Scientist: What surface of this Desulfobacter helix-turn-helix transcriptional regulator does the antibody Fv cover?

The target sequence: MSIKETLSVKLEKEYGPVTFGRALWAYRKGEEMTQTELAQALGISSSSLCDLEKGRTIPTVRRAAKIAKQLGQSEKMWVQLAVQDSFTDAGLNYRISVA

The starting heavy and light chains: VH: EVQLQESGPSLVKPSQTLSLTCSVTGDSVTSTDWSWIRKFPGNKLEYMGYISPSGSTYYHPSLKSRISITRDTSKNQHYLQLSSVTTEDTATYYCANHTGRYWGEGTLVTVSA VL: DIVLTQSPATLSVTPGDSVSLSCRASQSVYTQLHWYQQKSHESPRLLIKYASIRLSGIPSRFSGSGSGTDFTLSINSVETEDFGMYFCQQRYSLPWTFGGGTKLEIK

Predicted complex (target, then binder):
């Protein structure tokens, strides 16, 4: 399964239930990395990565864009996930799109 | 334990189609991306393309008009076809998994009249 | 395409020496830079992924460092089995590209 291709297709189809953390987890699994290894590649602690993947921490727009760049992924898609997570966390039932 | 093995003709005439098979054991041909890479005389490596679990493909832009990567899930194999070959296509051809952790042994293909 | 320039092209050393191999990218690849070893008549062997992550089974004398455009593969106390070709690869932007290689040879 291509993690980059599959993730892109899924995210474009499912804005609602897909979170930033779930997308990050899916990327890591496809690259056959441990949490420690991905954290090292991103320059963050393993506990911070775990928090991001579990959704305990929602990244800022700036942090989401940086992570997308570091992973060679679409900034638009990853920023949209982070913003949507923030709205969901606030109890706001809006669908967010980045043009 | 994943193992990859290339097979196919070692000599191809100019203008013909080069066809290679990669046989996969220890993993499914639909579990990840499967790649083709070639190494030219003089140690230049070129990433040629991949086929994804969904069957979607990526091809190097310089090869896009001549390359085809396909698969047969019942045989657990994926294939490289390169049409209209010239002597500049002489290289050792490798198949590999997505991460580059596992490579086949490589097969030298010589394009010569 | 992102061009990777490896230097030196050839590095002649005595076993026991410590060495550094350079890979420079024409634009930032962040940490998406990987190192392969290829000995004569063998397939490439992935040593380091994501600039600094050593794969399981790779001797601890191999280490990688760098980010952005400048990357280094270091080998502390070269052993006789380490001689061969070393290639860097970027996987940041398609098409993924390789460097021209550094040949590590016995002096």
């Amino acid at each position: 399964m291509s993690i980059k291709e599959t993730l892109s297709v899924k995210l474009e189809k499912e804005y609602g239930p897909v979170t930033f953390g779930r997308a990050l987890w899916a990327y890591r699994k496809g690259e056959e990395m441990t949490q420690t290894e991905l954290a090292q590649a991103l320059g963050i602690s393993s506990s911070s990565l775990c928090d991001l993947e579990k959704g305990r921490t929602i990244p800022t727009v700036r942090r989401a864009a940086k992570i997308a760049k570091q992973l060679g992924q679409s900034e638009k898609m990853w920023v949209q996930l982070a913003v949507q997570d923030s709205f969901t966390d606030a109890g706001l039932n809006y669908r967010i799109s980045v043009a | 334990e994943v193992q990859l093995q290339e097979s196919g003709p070692s000599l191809v005439k100019p203008s013909q189609t080069l066809s290679l098979t990669c046989s996969v054991t220890g993993d499914s041909v639909t579990s990840t991306d499967w790649s083709w890479i070639r190494k030219f005389p003089g140690n230049k490596l070129e990433y040629m393309g991949y086929i994804s679990p969904s069957g979607s493909t990526y091809y190097h832009p310089s090869l896009k008009s001549r390359i085809s990567i396909t698969r047969d899930t019942s045989k657990n194999q994926h294939y490289l076809q390169l049409s209209s070959v010239t002597t500049e296509d002489t290289a050792t051809y490798y198949c590999a998994n997505h991460t580059g952790r596992y490579w086949g042994e490589g097969t030298l293909v010589t394009v010569s009249a | 395409d992102i061009v990777l320039t490896q230097s030196p092209a050839t590095l002649s050393v005595t076993p026991g020496d410590s060495v550094s191999l350079s890979c420079r990218a024409s634009q930032s690849v962040y940490t998406q830079l990987h190192w392969y070893q290829q000995k004569s008549h063998e397939s490439p062997r992935l040593l380091i992924k994501y600039a600094s992550i050593r794969l399981s089974g790779i001797p601890s004398r191999f280490s990688g460092s760098g980010s952005g455009t400048d990357f280094t593969l270091s080998i502390n106390s070269v052993e006789t089995e380490d001689f061969g070709m070393y290639f860097c690869q970027q996987r940041y932007s398609l098409p993924w590209t390789f460097g021209g290689g550094t040949k590590l040879e016995i002096k």

Colleague: Mostly helices and adjoining loops: the acidic E31, E32 and E37, nearby Y27, M33, Q40 and A41, and the stretch from K69 to G72. The heavy chain also reaches target E5. Numbering runs sequentially along each chain, not by an antibody scheme. All structures and binding outcomes here are computed, not measured.

Scientist: Light-chain I53, in CDR-L2, rests against target E37. Does I53F hold the target more firmly than the starting design?

Colleague: Yes, more firmly, as predicted, so it becomes the current lead. The ring reaches both E37 and Q40, probably covering more helix surface. The pose shifts: light-chain Y92 gains a hydrogen bond to the target K69 backbone, while light-chain Y50 loses one to target Y27.

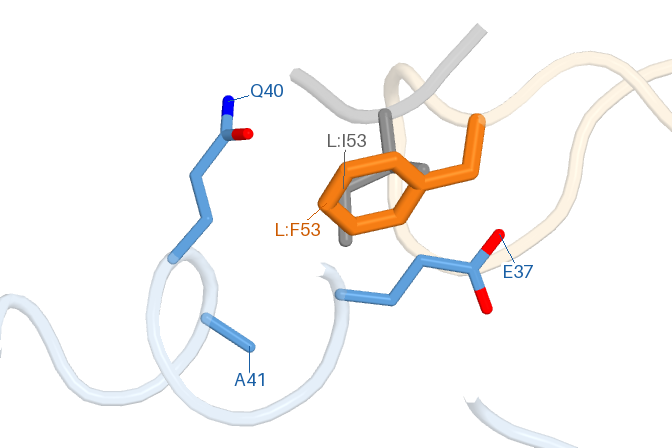
Light-chain I53F beside target E37, Q40 and A41, with the old side chain gray, the new one orange and target residues blue. Each close-up shows one of several predicted models, with close polar atoms joined by dashes; the discussion ignores those that don't recur across predictions.

Scientist: Heavy-chain S52, in CDR-H2, now grazes target T6. Is the S52W mutant a better binder than the current lead?

Colleague: No, it is predicted to be far poorer. No reliable pose emerges, perhaps because tryptophan is too bulky here.

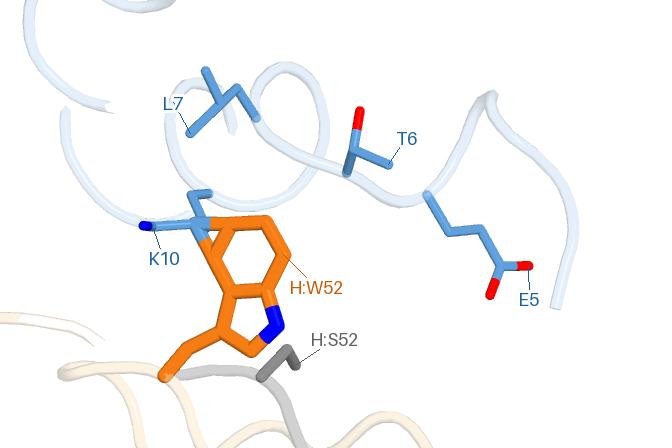
Heavy-chain S52W with target E5, T6, L7 and K10.

Scientist: Light-chain F53 lies against target E37 and Q40. Does F53Y strengthen, weaken or preserve binding?

Colleague: It weakens it greatly, by this estimate, and the complex becomes uncertain. The added hydroxyl may be costly to bury.

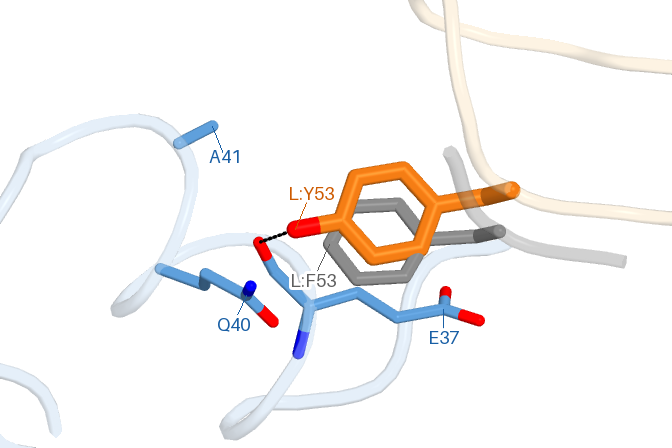
Light-chain F53Y with target E37, Q40 and A41.

Scientist: And light-chain F53T, replacing that same ring: is binding increased, decreased or unchanged?

Colleague: Sharply decreased in the prediction, with no dependable pose. Small, polar threonine probably cannot cover the surface as isoleucine or phenylalanine does.

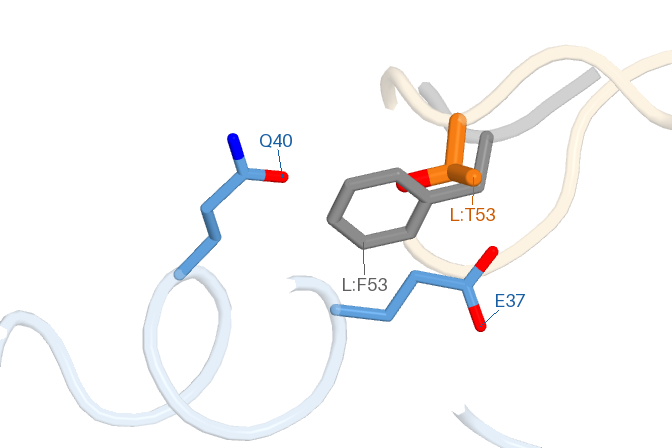
Light-chain F53T with target E37 and Q40.

Scientist: Light-chain Y50, in CDR-L2, hydrogen-bonds to target E31 and leans on E31 and M33. Does Y50D give a firmer hold?

Colleague: No, the modelled hold is much looser, and the binder cannot be placed with confidence. Aspartate removes the ring and brings negative charge toward E31; both probably hurt.

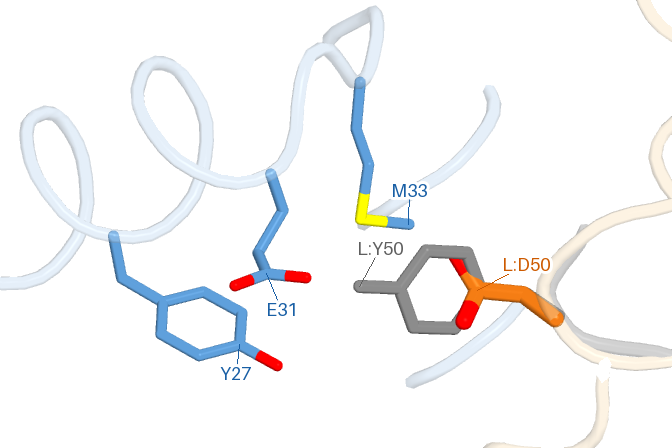
Light-chain Y50D, laid onto the earlier design's pose, with target Y27, E31 and M33.

Scientist: Heavy-chain D33, in CDR-H1, only brushes target I3. Does D33Y make a better binder?

Colleague: No, a poorer one is predicted. The tyrosine finds no lasting target contact, though losing so faint a touch hardly explains the drop.

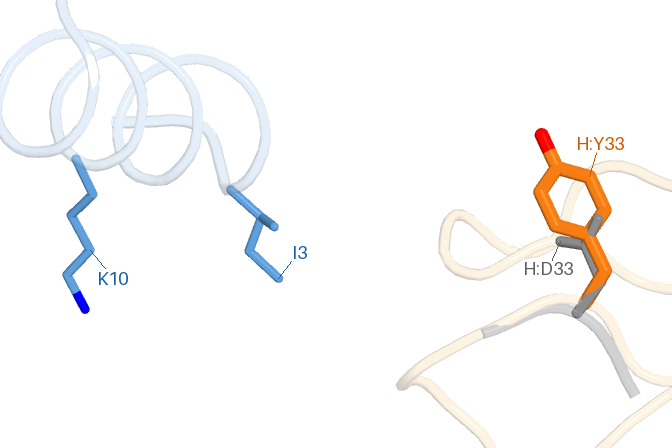
Heavy-chain D33Y with target I3 and K10.

Scientist: Heavy-chain T99, in CDR-H3, nestles against target E31 and E32, hydrogen-bonding to E32. What is your estimate for T99Y?

Colleague: Binding weakens severely, by this estimate, leaving no trustworthy pose. A large ring probably cannot fit where threonine makes its short-range bond.

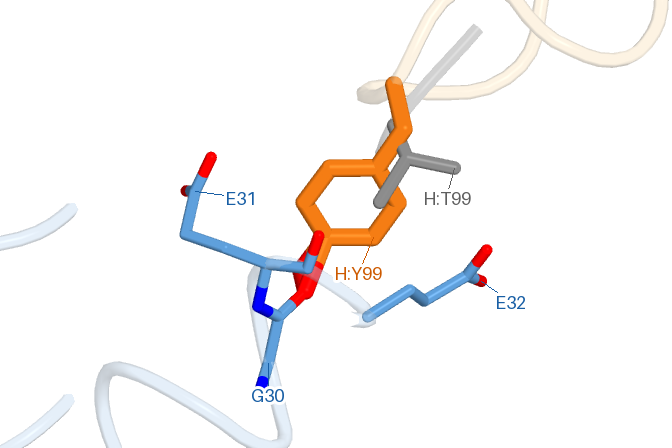
Heavy-chain T99Y with target G30, E31 and E32.

Scientist: Light-chain W96, in CDR-L3, has no consistent target contact. How would you classify W96F?

Colleague: Predicted binding is essentially unchanged, so the current lead stays. Phenylalanine makes no consistent contact either, although the pose shifts and light-chain Q32 loses its packing against target L71.

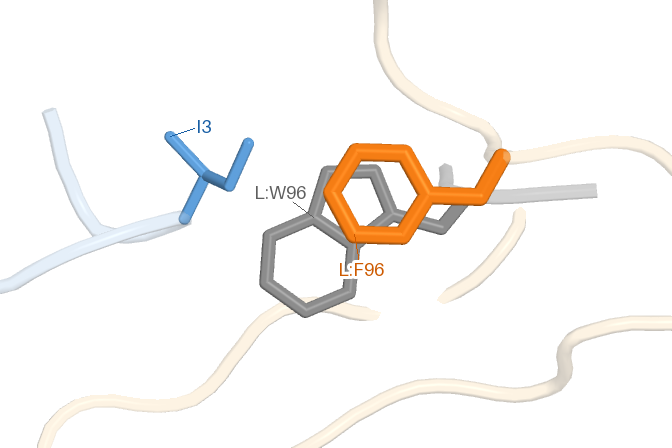
Light-chain W96F with target I3.

Scientist: Light-chain Y92, also in CDR-L3, hydrogen-bonds to the target K69 backbone and sits against G72. Is the target held more firmly with Y92W?

Colleague: No, far less firmly in the model, with no convincing pose. Tryptophan lacks the hydroxyl and is wider, so it may lose both the bond and the fit.

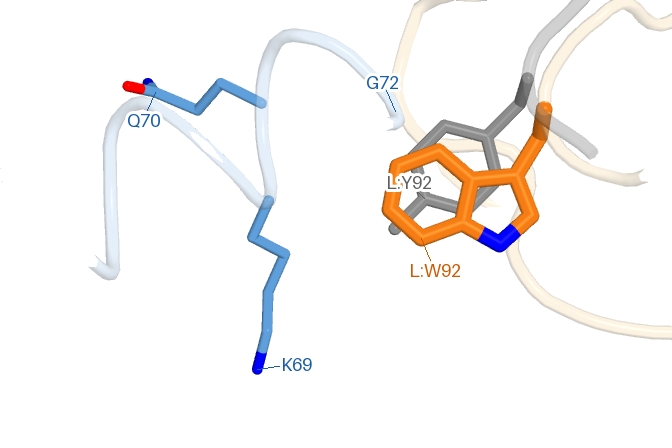
Light-chain Y92W with target K69, Q70 and G72.

Scientist: Light-chain Q32, in CDR-L1, hydrogen-bonds to target Y27 and the Q70 backbone, and contacts L71. Is Q32N the better binder?

Colleague: Yes, it is predicted to be, and it becomes the current lead. Asparagine itself only skims Y27, but the pose shifts. Light-chain Y50 regains its hydrogen bond to Y27, light-chain R91 forms a salt bridge with target E31, and light-chain Y92 meets L71. The shorter side chain seems to let its neighbors settle in.

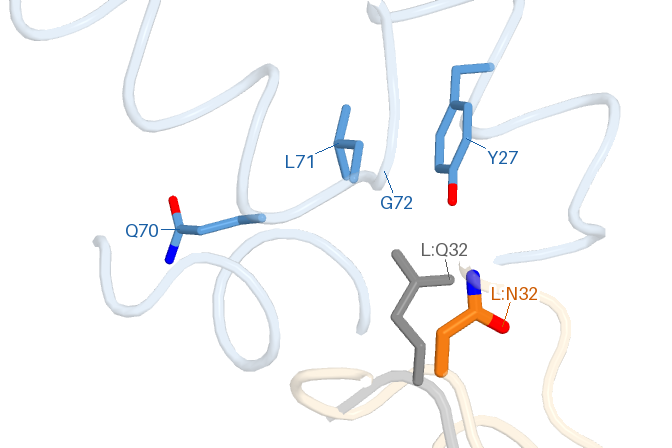
Light-chain Q32N with target Y27, Q70, L71 and G72.

Scientist: In this lead, heavy-chain S52 has no regular target contact. Does S52W strengthen, weaken or preserve binding here?

Colleague: It weakens it greatly, by this estimate, again without a credible pose. Bulk may be the trouble, but the contacts don't show why.

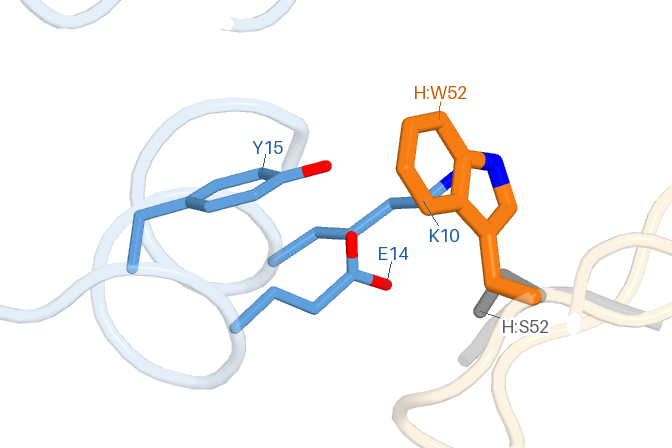
Heavy-chain S52W, laid onto the earlier design's pose, with target K10, E14 and Y15.

Scientist: Heavy-chain S54, also in CDR-H2, lightly touches target E5. Is binding increased, decreased or unchanged with S54R?

Colleague: Steeply decreased, the prediction says. The pose shifts and arginine just reaches target K13 instead of pairing with E5. Like charges may repel, though so marginal a contact is weak evidence.

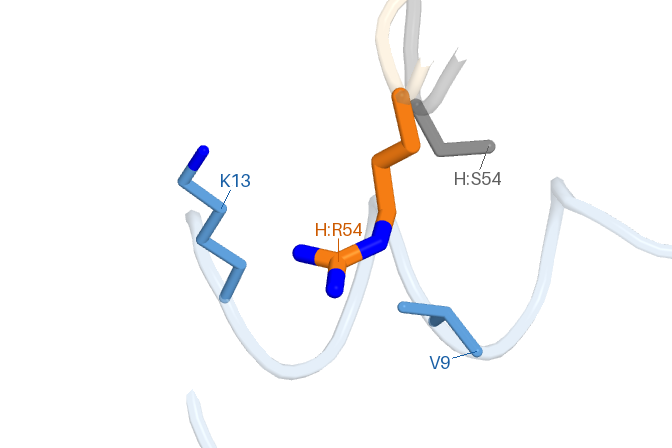
Heavy-chain S54R, with the old binder laid onto the new pose, near target V9 and K13.

Scientist: Heavy-chain H98, in CDR-H3, hydrogen-bonds to target E31. Light-chain Y50 bonds to target Y27 and E31 and contacts M33, while light-chain S52 grazes target Q40. Does heavy-chain H98R + light-chain Y50W + light-chain S52K give a firmer hold?

Colleague: Yes, a firmer one is predicted, making this the current lead. In a shifted pose, the arginine forms a salt bridge with E31. The tryptophan keeps a hydrogen bond to E31 and spreads across Y27, E31, M33 and A41, and the lysine hydrogen-bonds to Q40. Positive charge and a broader ring plausibly suit this acidic, partly nonpolar patch, but no single mutation can be credited.

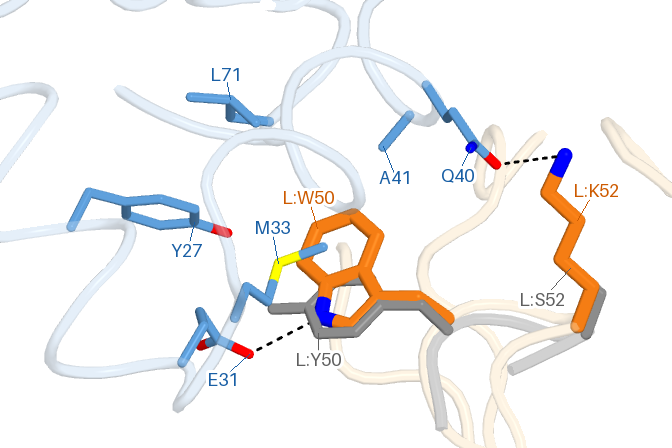
Light-chain Y50W+S52K with target Y27, E31, M33, Q40, A41 and L71.

Scientist: Light-chain F53 still lies against target E37 and Q40. Does F53Y make a better binder in this setting?

Colleague: No, a far poorer one in the prediction. Tyrosine keeps both contacts and even adds a hydrogen bond to Q40, so the contacts don't explain the loss. The bond may not repay stripping water from the hydroxyl.

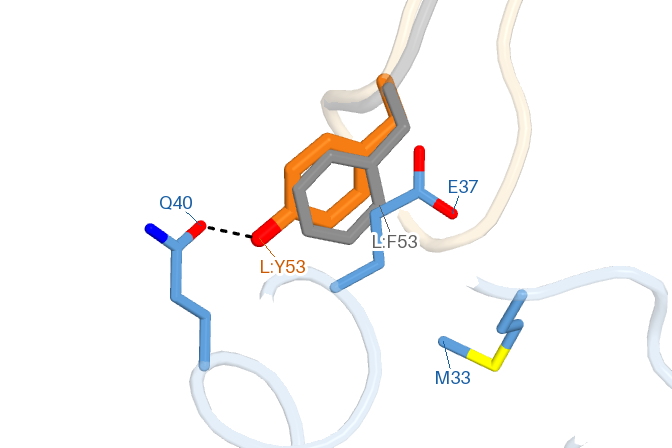
Light-chain F53Y with target M33, E37 and Q40.

Scientist: Heavy-chain Y59, in CDR-H2, makes no sustained target contact. What do you expect from Y59R?

Colleague: It roughly preserves binding, by this estimate, and is not carried forward. Arginine makes no sustained contact either, probably being too far away to matter.

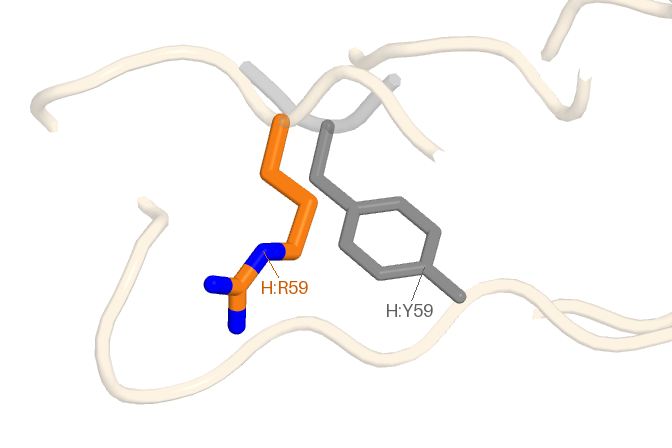
Heavy-chain Y59R, with no target residue close enough to be drawn.

Scientist: Which design is best overall?

Colleague: The one with heavy-chain H98R and light-chain Q32N+Y50W+S52K+I53F. Its interface is modelled with confidence, and it is predicted to bind far better than the start.

Its sequences: VH: EVQLQESGPSLVKPSQTLSLTCSVTGDSVTSTDWSWIRKFPGNKLEYMGYISPSGSTYYHPSLKSRISITRDTSKNQHYLQLSSVTTEDTATYYCANRTGRYWGEGTLVTVSA VL: DIVLTQSPATLSVTPGDSVSLSCRASQSVYTNLHWYQQKSHESPRLLIKWAKFRLSGIPSRFSGSGSGTDFTLSINSVETEDFGMYFCQQRYSLPWTFGGGTKLEIK

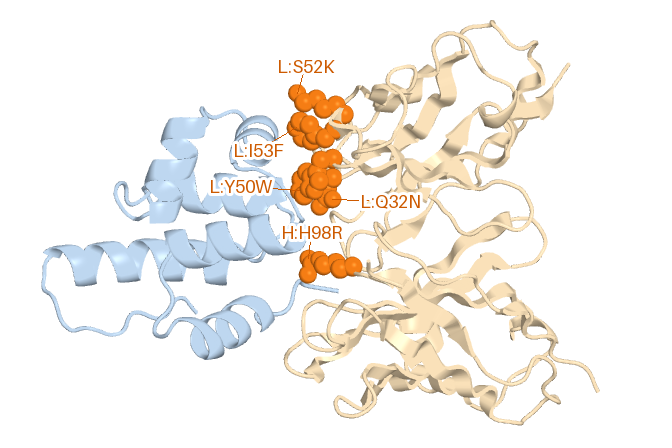
The whole final complex, with the target pale blue, the binder pale orange and side chains that differ from the start as orange spheres.

Scientist: So what does this target want from a binder?

Colleague: The predictions favor positive charge facing its glutamates: heavy-chain R98 and light-chain R91 at E31, and light-chain framework K49 at E37. They favor an aromatic ring at light-chain 50 over target M33, and nonpolar phenylalanine at light-chain 53 against target E37 and Q40. Compact heavy-chain T99 bonds to target E32, and light-chain K52 to Q40. Light-chain Y30 and Y92 cover the target's K69 to G72 stretch, with short asparagine preferred to glutamine at light-chain 32.

The predictions argue against aspartate at light-chain 50, hydroxyl-bearing side chains at light-chain 53, tryptophan at light-chain 92, and the bulky replacements tried at heavy-chain 33, 52, 54 and 99.